Researcher: One arginine stands out on this target, the only one in the patch the binder is modelled to cover. The target is 2-iminobutanoate/2-iminopropanoate deaminase from Geosporobacter subterraneus, and the binder is a nanobody. What faces that arginine, and what surrounds it?
Target: MKMIHTPYSRQQAGHYSPGVLSQGTLYISGQLPRNPETQVIPEGMEAQTHQVLQNLNMVLEAAGLSRTSVVSVRIYLTHVQHWDVVNALYSQFFGEHKPARAVITVPELHYGCLIELEAVAEQGE
Starting nanobody: DVQLQESGGGLVQAGGSLRLSCAASGSISSFFESGWWRQAPGKEREFVARISSIGLTELADSVKGRFTISIDSAENTLALQMNRLKPEDTAVYYCFADGANKYWGQGTQVTVSS

Modeller: Counting each chain from its first residue, the arginine is target R67, and binder D98 in CDR3 forms a salt bridge with it. Around that, binder F32 packs against target H50, L53, Q54, Q92 and F93, and binder E33 hydrogen-bonds to H50 and Q54. In CDR2, S53 hydrogen-bonds to Q92, I54 packs on E46 and L89, and L56 packs on A47 and H50. All of this, poses and binding outcomes alike, comes from a structure prediction model; none of it has been measured.

Researcher: Take S53M with D98E as the first design. Does it gain or lose predicted affinity relative to the template?

Modeller: It loses affinity, by a large predicted margin, so the template stays as it is. S53 gives up its hydrogen bond to target Q92, and D98 its salt bridge with R67; the new pose is too uncertain to show what replaces them. Methionine's side chain can't hydrogen-bond as serine's does, which may contribute, but the pair doesn't separate the two changes.

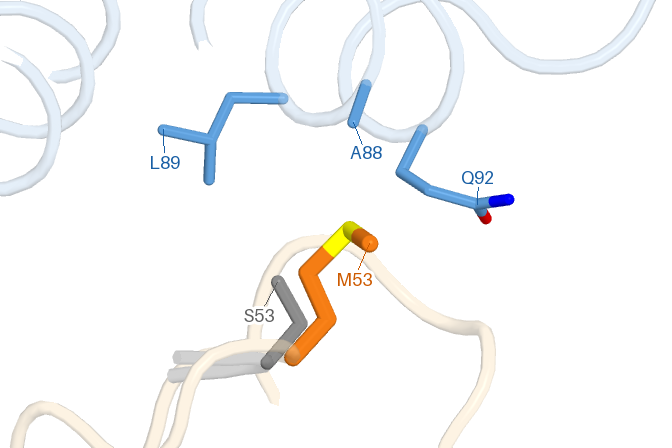
S53M beside target A88, L89 and Q92; in every close-up the old side chain is gray, the new one orange and the target's residues blue. The close-ups each come from a single predicted structure, whose polar contacts are dashed; the discussion ignores those that don't recur across predictions.

Researcher: What is your best estimate for S30Y plus G99Q: does it strengthen, weaken or preserve binding?

Modeller: It preserves binding, by this estimate, and the template is unchanged. Residue 30 only grazes target Q92, as serine or as tyrosine. G99 makes a backbone hydrogen bond to R67 that Q99 doesn't hold, and F32 loses its packing on Q54. Those losses apparently cost little here, or something offsets them; the contacts don't say which.

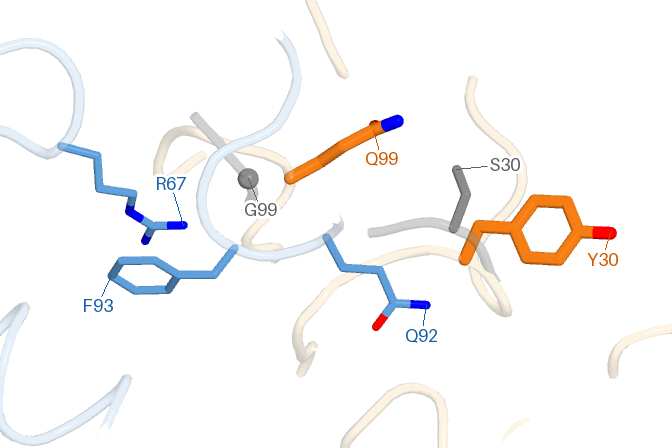
S30Y and G99Q, with target R67, Q92 and F93.

Researcher: What happens to target binding when the binder carries F32Y alone?

Modeller: Binding probably deteriorates, and badly; the template keeps F32. The phenylalanine packs on H50, L53, Q54, Q92 and F93, more target residues than any other binder side chain touches firmly. With tyrosine, the model no longer settles on a trustworthy pose. The only addition is a hydroxyl, so this pocket seems to prefer a purely nonpolar ring.

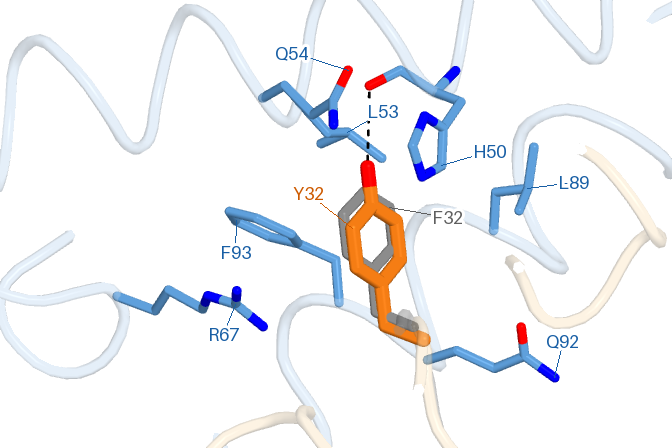
F32Y among target H50, L53, Q54, R67, L89, Q92 and F93.

Researcher: Suppose I'm choosing whether to order F31Y with I54F. Is it predicted to bind better or worse than the template?

Modeller: Better; predicted binding improves, and both changes enter the template. F54 packs on target E46, A47, H50 and L89, where I54 reached only E46 and L89. A larger, aromatic side chain plausibly covers more of this surface, even though L56 stops packing on H50. Residue 31 grazes Q92 before and after, so its share is unclear.

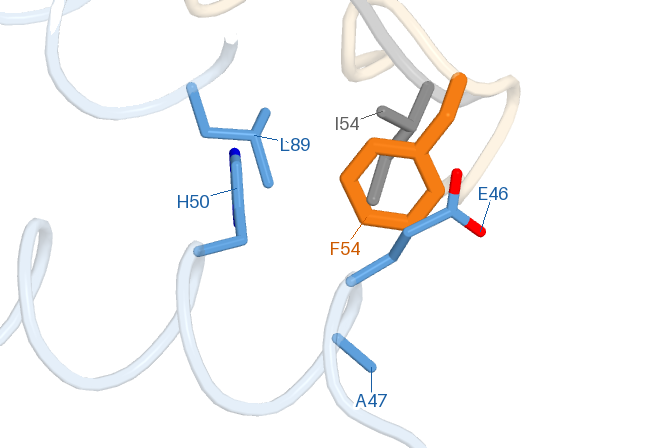
I54F against target E46, A47, H50 and L89.

Researcher: From that template, is S52Y with F54H harmful or helpful?

Modeller: Harmful, apparently, and by a wide margin; neither change is kept. S52 packs on target H50, and F54 covers E46, A47, H50 and L89. The predicted pose of the double variant is too unsure to read new contacts from. Histidine is more polar than phenylalanine and tyrosine far bulkier than serine, so either could be at fault.

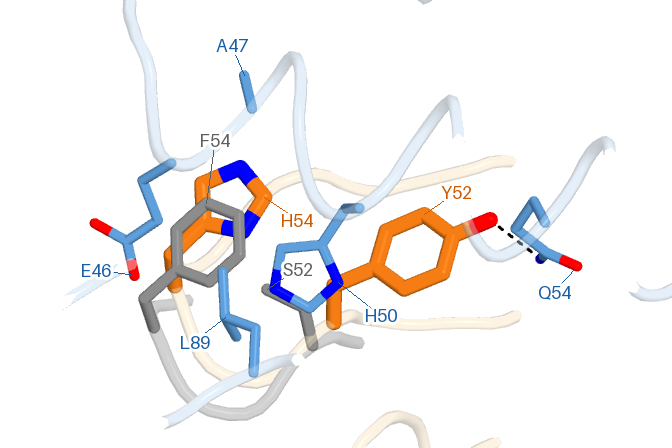
S52Y and F54H near target E46, A47, H50, Q54 and L89.

Researcher: Now S53A by itself. Does the model give it more or less affinity than the template?

Modeller: Less; it loses affinity in the prediction, and S53 stays. The serine's hydrogen bond to target Q92 disappears, leaving A53 with only a light touch there. Alanine has no hydroxyl to make that bond, which is the likely reason. F54 also shifts, picking up A88 but letting go of A47 and H50.

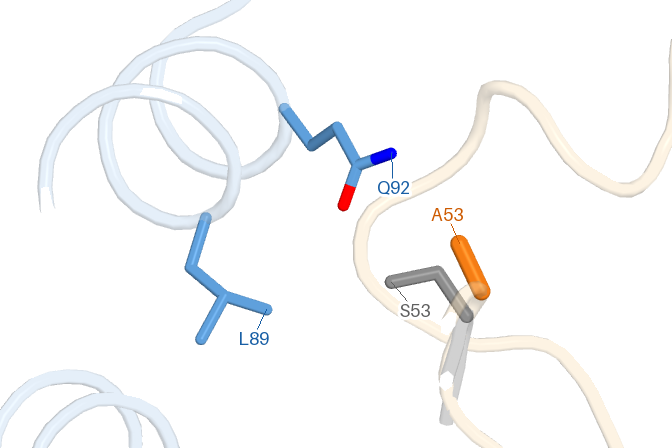
S53A with target L89 and Q92.

Researcher: Would you estimate that S52A plus G99D strengthens, weakens or preserves binding?

Modeller: Strengthens, by this estimate, so the template now carries A52 and D99 as well as Y31 and F54. The contacts don't explain the gain. A52 packs on target H50 just as S52 does, while D99 lacks the backbone hydrogen bond that G99 makes to R67. Nor can the two changes be credited separately.

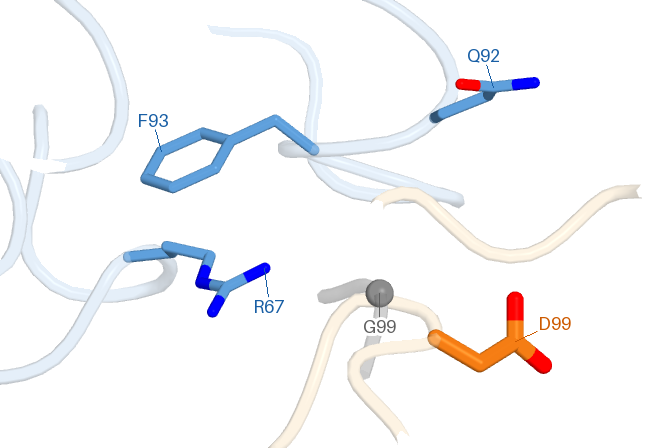
G99D with target R67, Q92 and F93.

Researcher: What becomes of binding when the design has L56Y and K102R?

Modeller: Binding probably deteriorates, and the template stands. In it, L56 packs on target A47 and K102 forms a salt bridge with E61. Neither Y56 nor R102 keeps a steady target contact, though D99 gains a backbone hydrogen bond to R67. Arginine carries the same charge as lysine, so the lost salt bridge may reflect its different size and shape. Which change matters more is open.

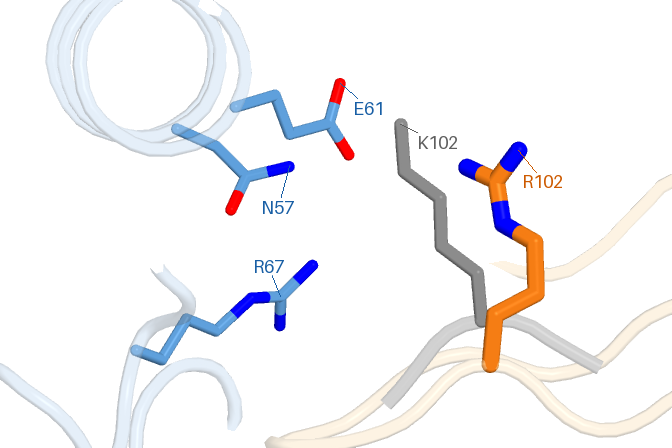
K102R near target N57, E61 and R67.

Researcher: If the choice is whether to order S30Y with L56F, is it predicted to be better or worse than the template?

Modeller: Worse; predicted binding drops sharply, and the template is unchanged. S30 now has a backbone hydrogen bond to target Q92, which Y30 reduces to a light touch. L56 packs on A47, while F56 merely brushes A47 and H50. An aromatic ring may simply fit this spot less well than leucine, but the two losses arrive together.

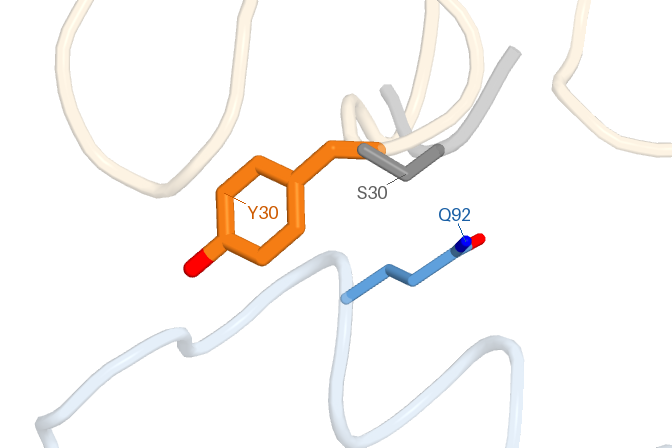
S30Y beside target Q92.

Researcher: S53T keeps a hydroxyl. Is it harmful or helpful?

Modeller: Harmful, apparently, so S53 remains. T53 packs against target Q92 but doesn't form the hydrogen bond that S53 makes, and F32 loses its packing on Q54. Threonine's extra methyl group may take up room the serine leaves free, so having a hydroxyl isn't enough by itself.

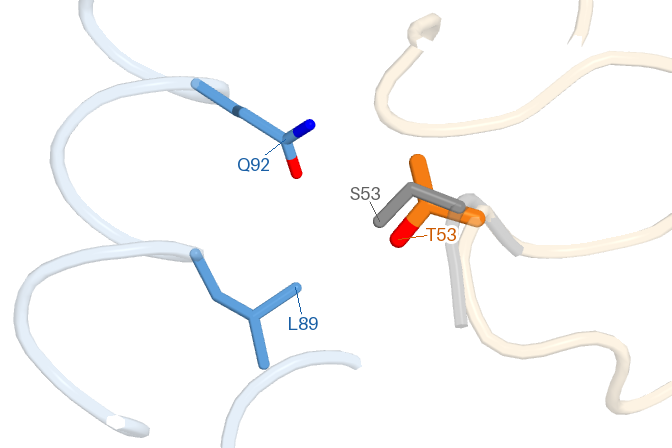
S53T with target L89 and Q92.

Researcher: R50D with A100W comes next. Does predicted affinity rise or fall against the template?

Modeller: It falls, by a large margin, and neither change is adopted. R50 only skims target Q54, and A100 lies lightly against R67, Q92, F93, F94 and G95. The variant has no pose firm enough to interpret. Tryptophan is much larger than alanine and may not fit so close to the target, but R50D also reverses a charge, so blame can't be assigned from this pair.

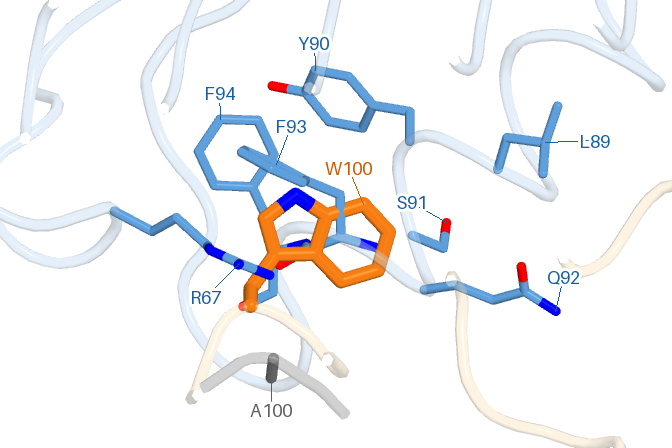
A100W laid onto the earlier design's pose, by target R67, L89, Y90, S91, Q92, F93 and F94.

Researcher: Y31F restores the starting residue, and F54L comes with it. Does the pair strengthen, weaken or preserve binding, at your best estimate?

Modeller: It weakens binding greatly, by this estimate, so Y31 and F54 both stay. Y31 just grazes target Q92, whereas F54 packs on E46, A47, H50 and L89. Leucine is smaller and has no aromatic ring, so it probably covers that surface less well. The new pose is unreliable, though, and the effect of Y31F isn't isolated.

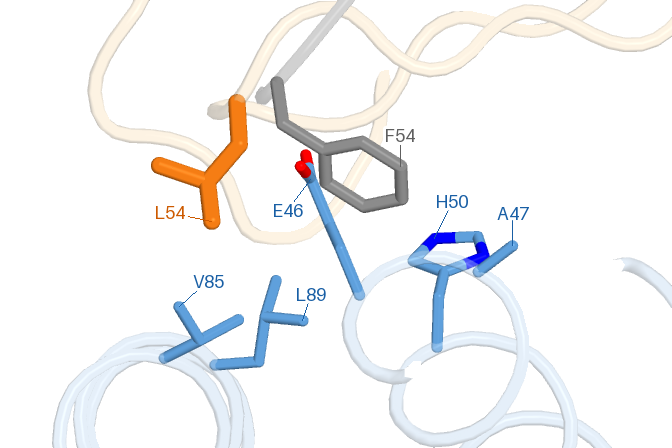
F54L with target E46, A47, H50, V85 and L89.

Researcher: What happens to binding with A100W alone, leaving R50 in place?

Modeller: Binding probably deteriorates, again by a lot, and A100 is retained. Tryptophan is therefore enough to cause a large predicted loss without R50D, whose own effect remains unknown. A100 touches several target residues only lightly, and the likely trouble is bulk: the model finds no dependable pose once the large side chain is there.

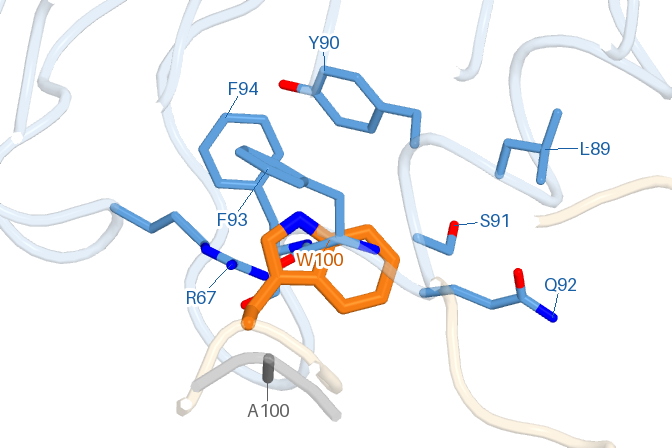
A100W alone, laid onto the earlier design's pose, with target R67, L89, Y90, S91, Q92, F93 and F94.

Researcher: F32Y can be tried again on this template, now with E58K. Should I expect better or worse predicted binding?

Modeller: Worse; predicted binding drops far below the template, which is unchanged. This time the pose is readable. Y32 hydrogen-bonds to the backbone of target H50 and still packs on H50, L53, Q92 and F93, but not Q54. Meanwhile E33 loses its hydrogen bond to Q54, and A52 its packing on H50. The added hydroxyl may gain one bond at the expense of its neighbors. Residue 58 barely meets N35 either way.

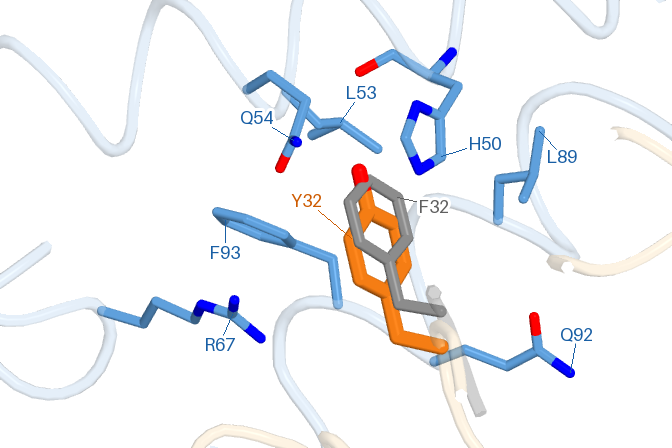
F32Y with target H50, L53, Q54, R67, L89, Q92 and F93.

Researcher: Is A52S, which restores the starting serine, harmful or helpful when paired with D98L?

Modeller: Harmful, apparently, and severely; A52 and D98 stay. D98 holds the salt bridge with target R67, and leucine, having no charge, can't form one. That is a plausible cause, but the variant's pose is too doubtful to confirm it, and A52S changes alongside.

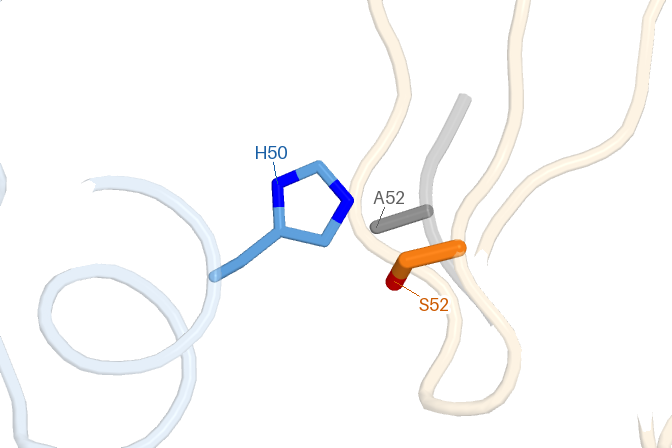
A52S beside target H50.

Researcher: Does R50S with K102Y gain or lose predicted affinity against the template?

Modeller: Neither gain nor loss, so the template holds. K102's salt bridge with target E61 gives way to a hydrogen bond from Y102 to N57. One polar contact may roughly stand in for the other. R50 barely touches Q54 and S50 has no steady contact, while F32 stops packing on Q54.

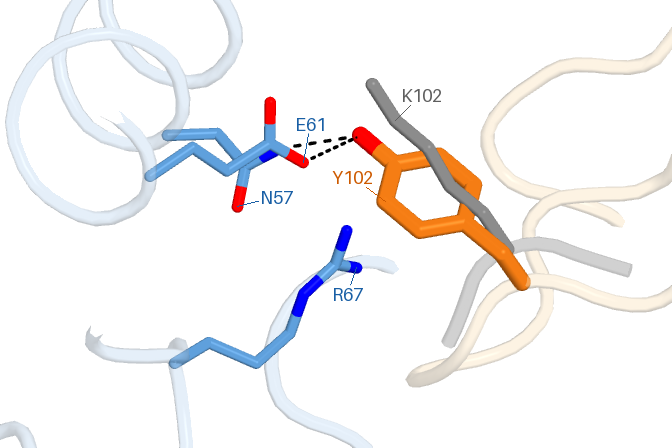
K102Y with target N57, E61 and R67.

Researcher: And Y31S with D98E: is binding strengthened, weakened or preserved, as best you can estimate?

Modeller: Weakened, by this estimate; the template keeps Y31 and D98. E98 preserves the salt bridge with target R67 and packs on it too, while D99 and A100 also gain contact with that arginine. Against this, S30 loses its backbone hydrogen bond to Q92. The contacts don't clearly account for the result, and the two changes can't be told apart.

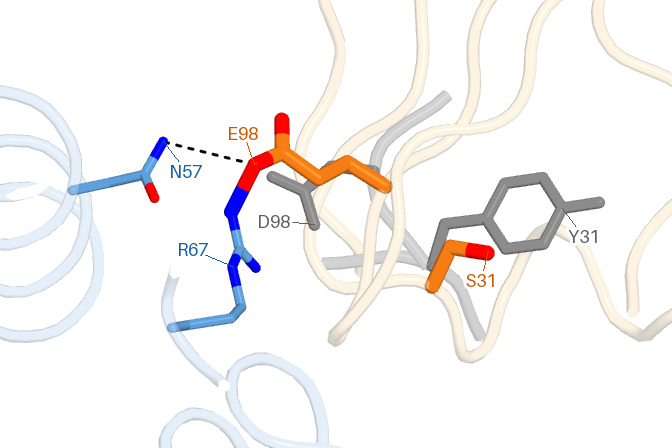
Y31S and D98E, with target N57 and R67.

Researcher: What does N101G do to binding?

Modeller: Binding probably improves, and G101 joins the template. The contacts offer no explanation: residue 101 only brushes target R67 before and after, and F32 even loses its packing on Q54. As a single change, though, N101G does own the predicted gain.

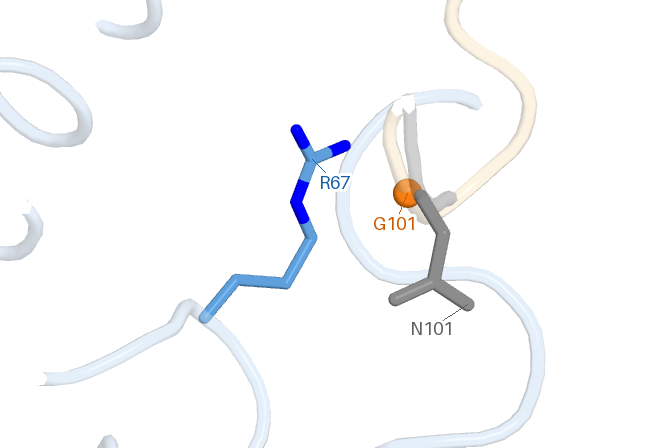
N101G near target R67.

Researcher: Say I'm weighing an order for F32L with A100V. Is it predicted to bind better or worse than the template?

Modeller: Worse; predicted binding drops steeply, and neither change is taken. F32 packs on target H50, L53, Q92 and F93, and A100 lies lightly along the R67 and F93 side. Leucine lacks the aromatic ring and valine is bulkier than alanine, so both are suspects. No reliable pose emerges to separate them.

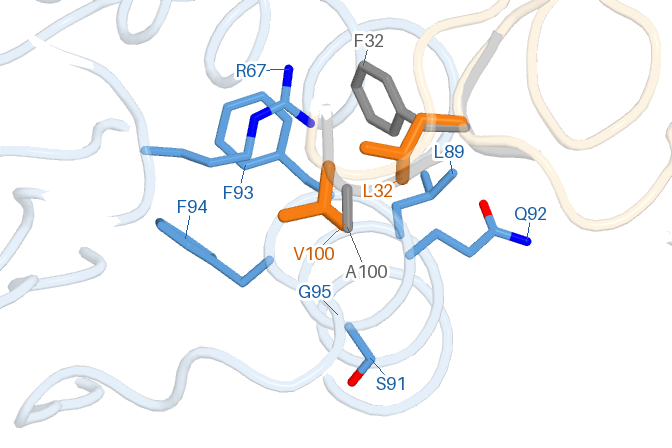
F32L and A100V laid onto the earlier design's pose, with target R67, L89, S91, Q92, F93, F94 and G95.

Researcher: Which design is best overall, then?

Modeller: The template carrying F31Y, S52A, I54F, G99D and N101G. It is predicted to bind far better than the start, with moderate confidence in its interface.
Final design: DVQLQESGGGLVQAGGSLRLSCAASGSISSYFESGWWRQAPGKEREFVARIASFGLTELADSVKGRFTISIDSAENTLALQMNRLKPEDTAVYYCFADDAGKYWGQGTQVTVSS

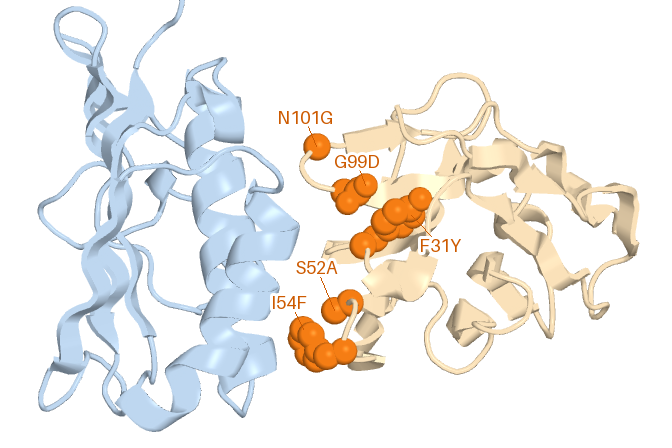
The whole final complex, target pale blue and binder pale orange, with the side chains that differ from the start as orange spheres.

Researcher: What does this target want from a binder?

Modeller: The predictions favor phenylalanine at 32, against target H50, L53, Q92 and F93; tyrosine alone is much worse, and leucine fails in a pair. They favor serine at 53, bonded to Q92, since alanine and threonine each cost binding. At 54, a broad aromatic suits E46, A47, H50 and L89, though every test there was paired. Leucine at 56 looks preferable to tyrosine or phenylalanine, with the same caveat.

For R67, an aspartate at 98 is the safest choice; every replacement came in a losing pair, even glutamate with its salt bridge intact. At 102, lysine pairs with E61, and tyrosine may substitute through N57. E33 bonds to H50 and Q54 but was never varied. Keep 100 small: tryptophan there is strongly disfavored. Small residues also look suitable at 52, and glycine is favored at 101, for reasons the contacts don't reveal.